# A minibinder against a Brassicaceae F-box associated domain

An exposed β-strand edge poses a double chemical problem: a partner must satisfy its backbone hydrogen bonds while fitting side chains against the neighbouring sheet. On this target, an F-box associated domain-containing protein from Brassicaceae, that surface mixes aromatic, aliphatic and acidic groups.

Target sequence: MDTDWPWFSYAVIDNLLCNYIEGGFRWYDTNARVWKGLKGVKGLPKFPRYIARLADYGGKMAVFWERVLASTGFKDKMILCAVIALERRNSEEIWGKVEWHDTVLTVSKSCRVDYALATTV

Starting minibinder, 65 residues: MKKSFLLVFVLRETKNGKTYYIAVIYYDDEGKRRKVVLESKDYKEIMRRLMREMRRVIRMLRRNQ

Modelled complex:
Amino acid sequence: MDTDWPWFSYAVIDNLLCNYIEGGFRWYDTNARVWKGLKGVKGLPKFPRYIARLADYGGKMAVFWERVLASTGFKDKMILCAVIALERRNSEEIWGKVEWHDTVLTVSKSCRVDYALATTV
Amino acid sequence: MKKSFLLVFVLRETKNGKTYYIAVIYYDDEGKRRKVVLESKDYKEIMRRLMREMRRVIRMLRRNQ
């Protein structure tokens, strides 16, 4: 997998170490010393096997990914974004709720991301 | 106090041996998603324009709060 995005999509979000591996969002439980899956993430089309970036967005999880478009003969790709609110429901579970998602831009498949920043104002 | 999001991308595209850059400011404006798209073959130029546009968008978002 050759992208300009980080290989391992890790981020610290509201003091939680999170990642995305093979279709699943995870958070690290420092007390139990294990990775646990994020519950309840719905409202998106199938997540890609690989994502482009995971970032902190004011205590929410910003997710960026790419999808190559078959309708263009695989010439173009979309850059997509989602924001997922995190909610701890008990000591064992953190749930994710997709607040919104969007297509940010459609570009040539050869286009690579050199820099990305997510913040709040 | 409400806060608006701001996402910034800088992208590089190489086509027919020519490289150009795309900078995108993607932000929330009173519940609507908006974007500013800049293009240039000159990386320093696009970064300068991006910083200027980012400051403009940030000032606008702060006034709307």

All structures and binding outcomes here come from computed complexes, not from measurements.

The binder's first strand pairs with the target from Arg112 to Val121. Its second and third strands reach the target around Trp100 to Val104, and its helix meets target Val121. Each variant is built on the incumbent, the best design so far, and its mutations carry forward only if it improves on that design. All mutations are in the binder.

## The paired strand and its flanks

What Phe5Met, Arg12Ser and Lys35Arg do together, basically, is leave predicted binding as it was. On the first strand, Met5 keeps the ring's contacts with target Tyr57 and Trp100, while Ser12 replaces a salt bridge to target Asp114 with a hydrogen bond. On the third strand, Arg35 bonds to the target backbone at Thr103 as well as Val104.

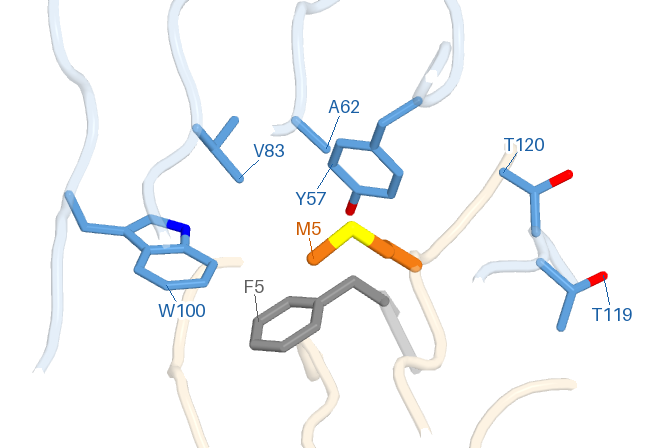
Phe5Met near target Tyr57 and Trp100, with the old side chain gray, the new one orange and target residues blue. Here and below, any dashes link polar atoms that lie close in one sampled model; only those that persist from model to model count as bonds in the text.

With Leu11Ile and Arg52Lys, the binder's predicted affinity for the target stays where it was. First-strand Ile11 retains target Ile79 and Val113 and adds Leu105, while helix position 52 has no lasting target contact either way. This greasy patch seems to accept both isomers.

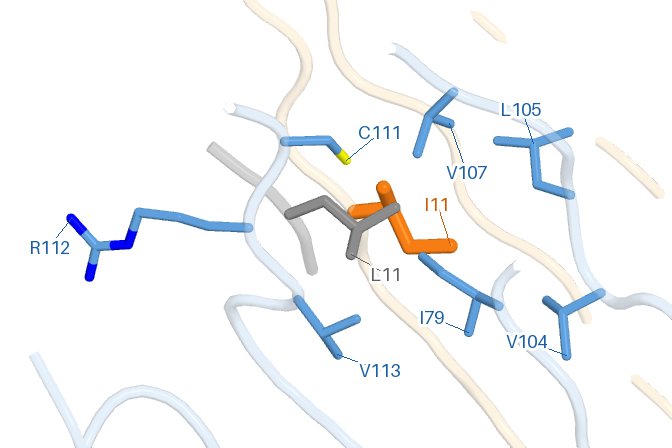
Leu11Ile among target Ile79, Leu105 and Val113.

The modelled interface after Arg12Ser and Tyr43Phe is plausibly as stable as before. Binder Ser12 again hydrogen-bonds to target Asp114, and helix position 43 stays out of the interface. The salt bridge appears dispensable, perhaps because a hydroxyl also suits the carboxylate.

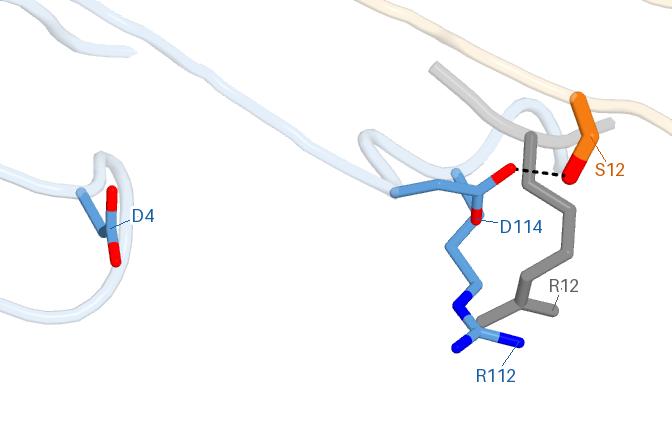
Arg12Ser beside target Arg112 and Asp114.

The predicted interaction between the target and the Lys3His, Phe5Tyr, Val37Tyr variant is essentially unaffected. In the binder's opening loop, His3 keeps target Thr120 but releases Val121. Binder Tyr5 trades target Trp100 for Gly58 and Thr120, staying against Tyr57 without the backbone hydrogen bond. Third-strand position 37 loses a glancing contact with target Leu105. The starting design remains the incumbent.

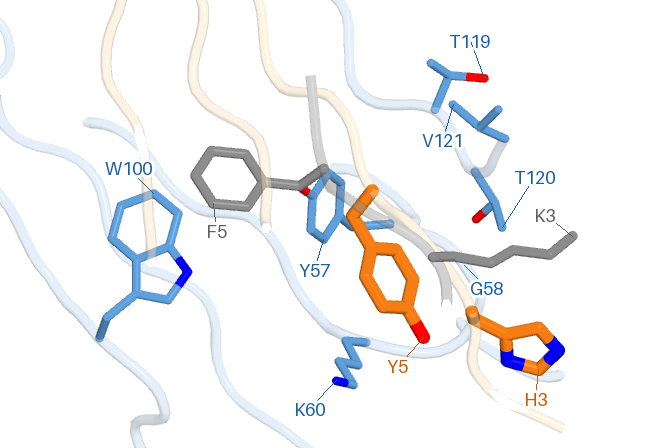
Phe5Tyr and Lys3His near target Tyr57, Gly58, Trp100 and Thr120.

## The two faces of the first strand

With Leu7Phe, Val10Leu and Arg12Ser in place, predicted binding is stronger than for the incumbent. Binder Phe7 keeps leucine's contacts with target Phe64, Cys81 and Ala118 and also reaches Tyr57 and Trp100. Binder Leu10 preserves its backbone pairing but no longer rests against target Tyr115, and Ser12 behaves as before. A larger ring filling an aromatic hollow is a likely explanation, though no variant isolates it. All three mutations carry forward.

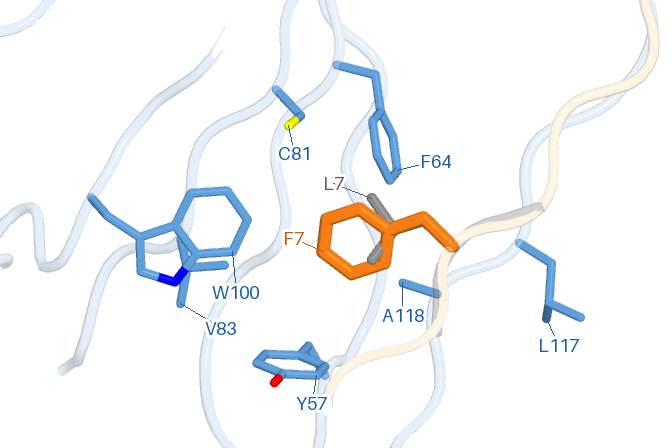
Leu7Phe among target Tyr57, Phe64, Cys81, Trp100 and Ala118.

What Leu6Phe, Val8Ala and Ile22Arg do is reduce predicted binding. Binder positions 6 and 8 keep their backbone bonds to target Thr119 and Leu117. On the second strand, Arg22 only grazes the target, as isoleucine does, but brings a charge near target Leu105 and Val107. Binder Phe9 and Leu11 both lose target Ile79, so looser hydrophobic packing may contribute.

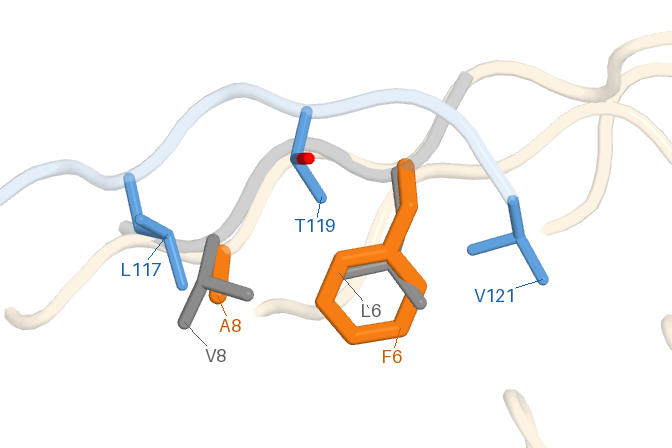
Leu6Phe and Val8Ala opposite target Leu117, Thr119 and Val121.

With Phe9Ala and Arg33Asn, computed affinity stays about level. Binder Ala9 keeps target Ala116 but gives up Phe64, Ile79 and Val104. Third-strand Asn33 loses arginine's salt bridge to target Asp102 and only brushes Trp100. Binder Phe7 shifts its contacts toward target Val104 and Ala116, which may compensate, but the contacts do not fully explain this tolerance.

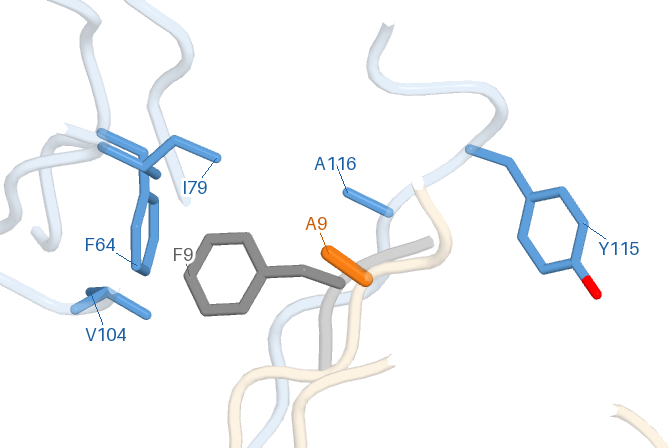
Phe9Ala near target Phe64, Ile79, Val104 and Ala116.

The predicted interaction with the target benefits from Phe5Met and Lys44Asp. Binder Met5 lies against target Tyr57 and Trp100, as phenylalanine does, and helix position 44 makes no persistent target contact. The contacts do not explain the gain. Flexible methionine might fit better now that binder Phe7 is alongside, or the charge reversal might matter. Both mutations join the incumbent.

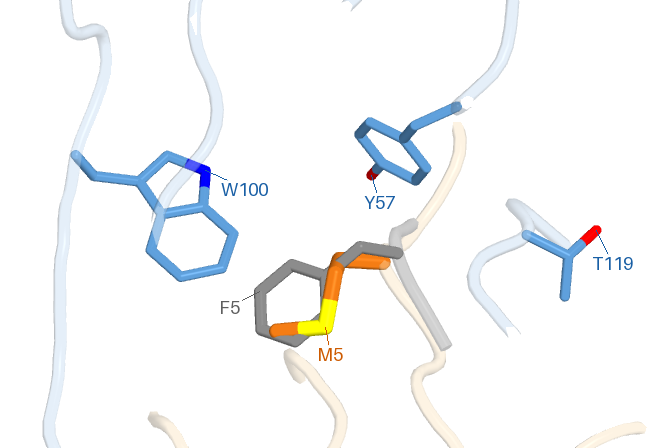
Phe5Met beside target Tyr57, Trp100 and Thr119.

## The ends of the pairing and the adjacent sheet

The modelled interface after Leu11Ser, Ser12Phe and Tyr26Trp is plausibly far less stable. No reliable bound arrangement emerges, so the new contacts are unknown. In the incumbent, Leu11 sits against target Ile79, Val107 and Val113, Ser12 bonds to target Asp114, and second-strand Tyr26 bonds to target Asp102. Removing a hydrophobic anchor along with both hydroxyls could account for the loss.

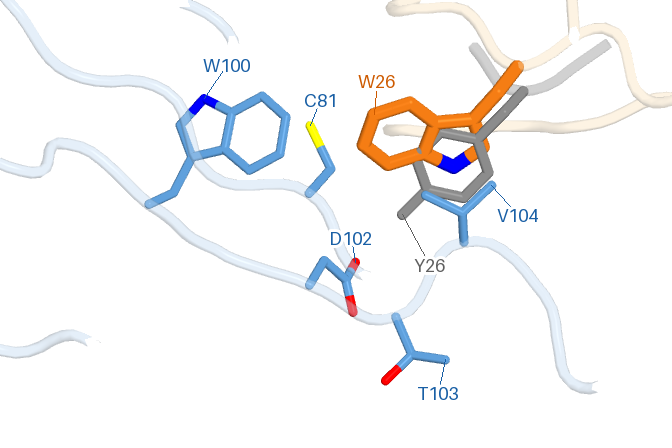
Tyr26Trp with target Trp100, Asp102 and Val104.

With Lys3Glu, Leu6Ile and Val8Ile in place, expected binding is about the same as for the incumbent. Binder Glu3 gains a hydrogen bond to target Thr120 and loses contact with Val121. The isoleucines preserve the pairing with target Thr119 and Leu117, consistent with the ease with which β-branched residues fit into strands.

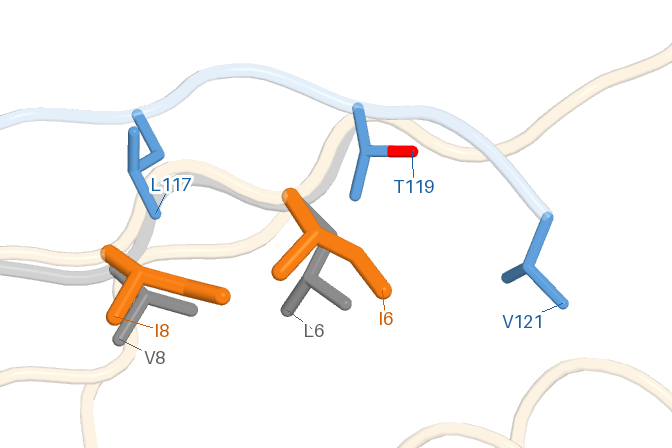
Leu6Ile and Val8Ile opposite target Leu117, Thr119 and Val121.

Leu11Ile, Lys35Arg and Met60Leu basically leave predicted binding as it was. Binder Ile11 holds target Ile79 and Val113 while exchanging Val107 for Cys111. Binder Arg35 reproduces lysine's hydrogen bond to the backbone of target Val104, and helix position 60 has no lasting target contact. Each swap conserves the local chemistry.

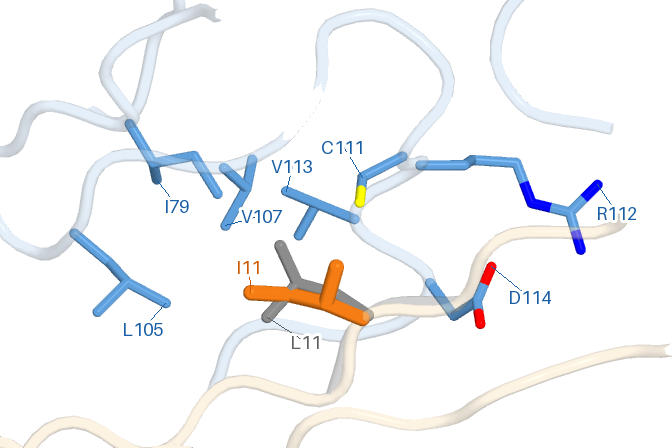
Leu11Ile near target Ile79, Val107, Cys111 and Val113.

## The helix and the target's terminal valine

With Lys3Arg, Leu11Ile and Ile58Leu, predicted affinity falls. Binder Ile11 makes the same contacts as in the previous variant, which points toward the other mutations. Helix residue Leu58 still meets target Val121, but binder Arg3 only skims target Thr120 and Val121, and binder Leu6 and Arg62 lose that valine. A looser enclosure around it is a reasonable inference.

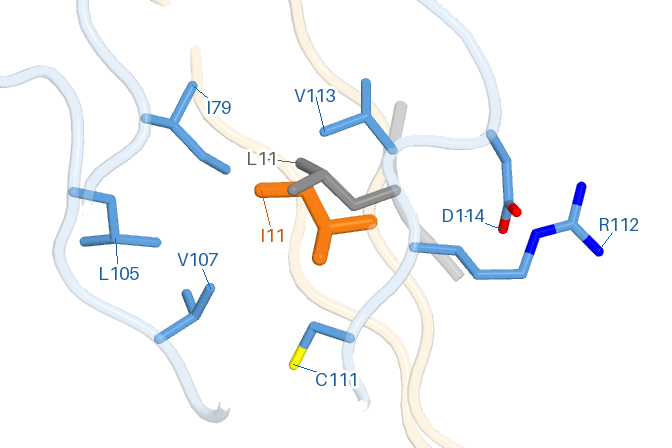
Leu11Ile with target Ile79, Cys111 and Val113.

The computed interface after Leu10Ala, Leu11Met and Arg62Ser is plausibly less stable. Binder Ala10 keeps its backbone bonds and touches target Tyr115. Binder Met11 retains target Val113 but leaves Ile79 and Val107 for Leu105, Cys111 and Arg112. On the helix, short Ser62 scarcely reaches target Val121, which arginine covers. Lost packing at either end could be responsible.

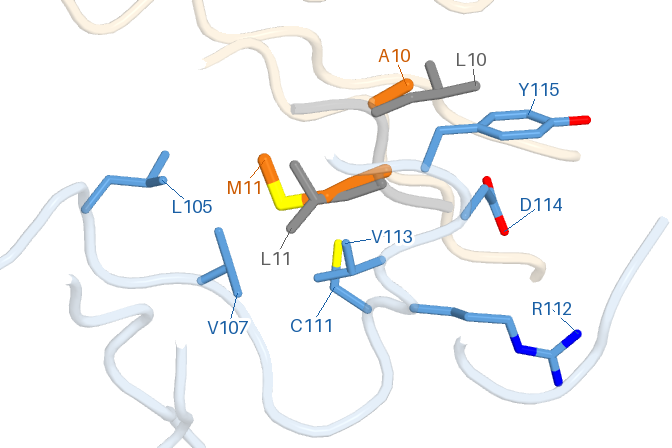
Leu11Met and Leu10Ala near target Leu105, Cys111, Val113 and Tyr115.

The predicted interaction between the target and the Met54Leu, Asn64Arg variant is unaffected. Both positions lie on the binder's helix, and neither engages the target steadily before or after mutation, which fits the lack of effect.

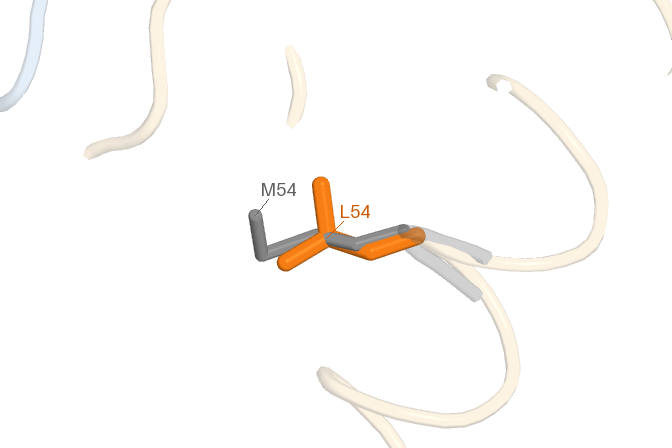
Met54Leu, with no target residue close enough to be drawn.

With Ser4His and Met54Leu in place, modelled binding roughly matches the incumbent's. Binder position 4 opens the first strand and bonds to target Val121 through its backbone, which histidine can do as readily as serine. Binder Leu54 again stays out of the interface.

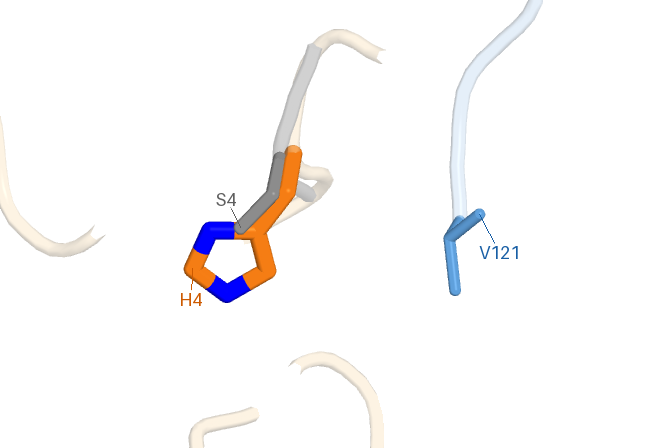
Ser4His beside target Val121.

What Met5Arg and Ile58Leu do is sharply reduce predicted binding. Binder Arg5 loses methionine's contact with target Trp100 and only brushes Tyr57, suggesting that a charged group settles poorly here. Binder Leu58 still touches target Val121, but binder Leu6 and Leu61 lose their packing against it and Gln65 loses its hydrogen bond. The earlier Ile58Leu variant loosens there too, so both mutations may contribute.

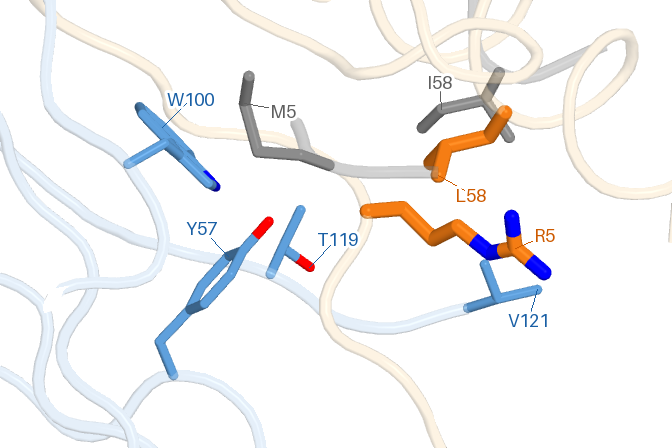
Met5Arg and Ile58Leu near target Tyr57, Trp100 and Val121.

## Around the target's aspartates

With Ser12Lys and Arg33Leu, predicted affinity falls steeply. Despite its complementary charge, binder Lys12 merely lies against target Asp114, without serine's hydrogen bonds to it. Nearby, binder Glu13 loses its bond to target Ser110, and binder Leu11 loses target Val107. Binder Leu33 keeps arginine's contact with target Trp100. Since an earlier variant tolerates losing Arg33, disruption around position 12 seems the likelier cause, although the starting design accommodates arginine there.

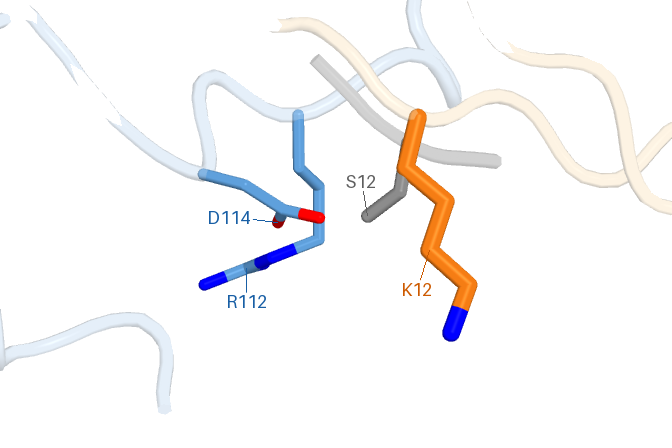
Ser12Lys beside target Arg112 and Asp114.

The modelled interface after Leu6Phe and Tyr26Leu is plausibly less stable. Binder Phe6 keeps leucine's contacts with target Thr119 and Val121. Binder Leu26 lacks tyrosine's hydrogen bond to target Asp102 and only grazes Cys81 and Val104. That loss offers an explanation, but Leu6Phe also appears in an earlier variant predicted to bind more weakly and may share the blame.

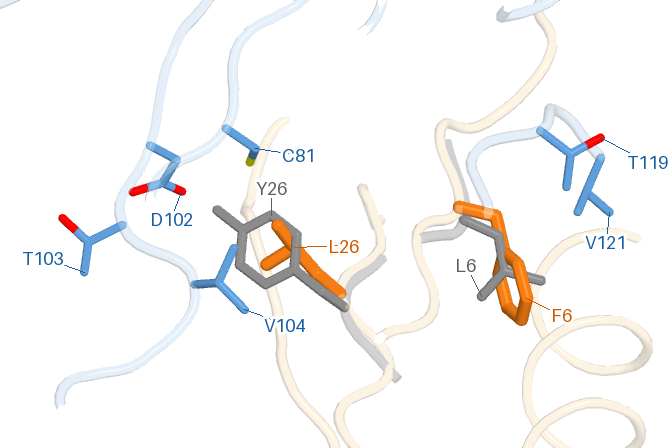
Leu6Phe and Tyr26Leu near target Asp102, Val104, Thr119 and Val121.

## The whole interface

The best design carries Phe5Met, Leu7Phe, Val10Leu, Arg12Ser and Lys44Asp. It is predicted to bind far better than the starting design, and its interface is modelled with confidence.

Final sequence: MKKSMLFVFLLSETKNGKTYYIAVIYYDDEGKRRKVVLESKDYDEIMRRLMREMRRVIRMLRRNQ

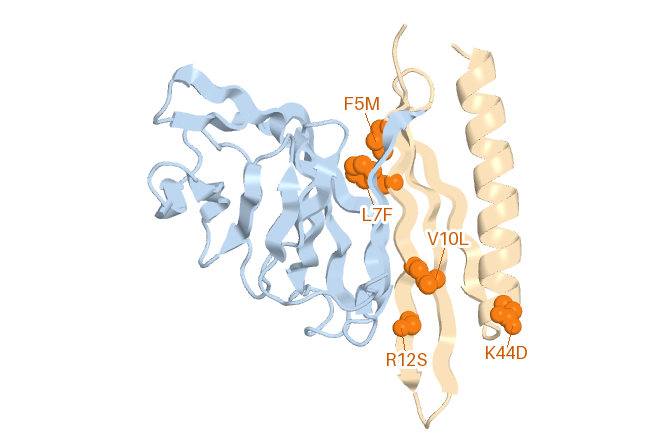
The final complex, with the target pale blue, the binder pale orange and side chains that differ from the start as orange spheres.

The predictions favor a binder whose residues 4 to 12 pair with the target's strand edge and lay hydrophobic side chains on the adjacent sheet. The preferred combination has Met5 and Phe7 against target Tyr57 and Trp100, with leucine or isoleucine at binder position 11 against target Ile79 and Val113. Among polar contacts, they favor binder Ser12 with target Asp114, binder Tyr26 with target Asp102, and lysine or arginine at binder position 35 with the backbone of target Val104. Binder Lys3, Leu6, Ile58 and Arg62 enclose target Val121, while binder positions 4 and 9 appear more forgiving.

Because the mutations come in groups, what to avoid is an inference. The predictions disfavor binders with arginine at 5, serine or methionine at 11, lysine or phenylalanine at 12, or leucine or tryptophan at 26. They also disfavor those carrying Leu6Phe, and those that loosen the packing around the target's terminal valine, as the Ile58Leu and Arg62Ser variants do.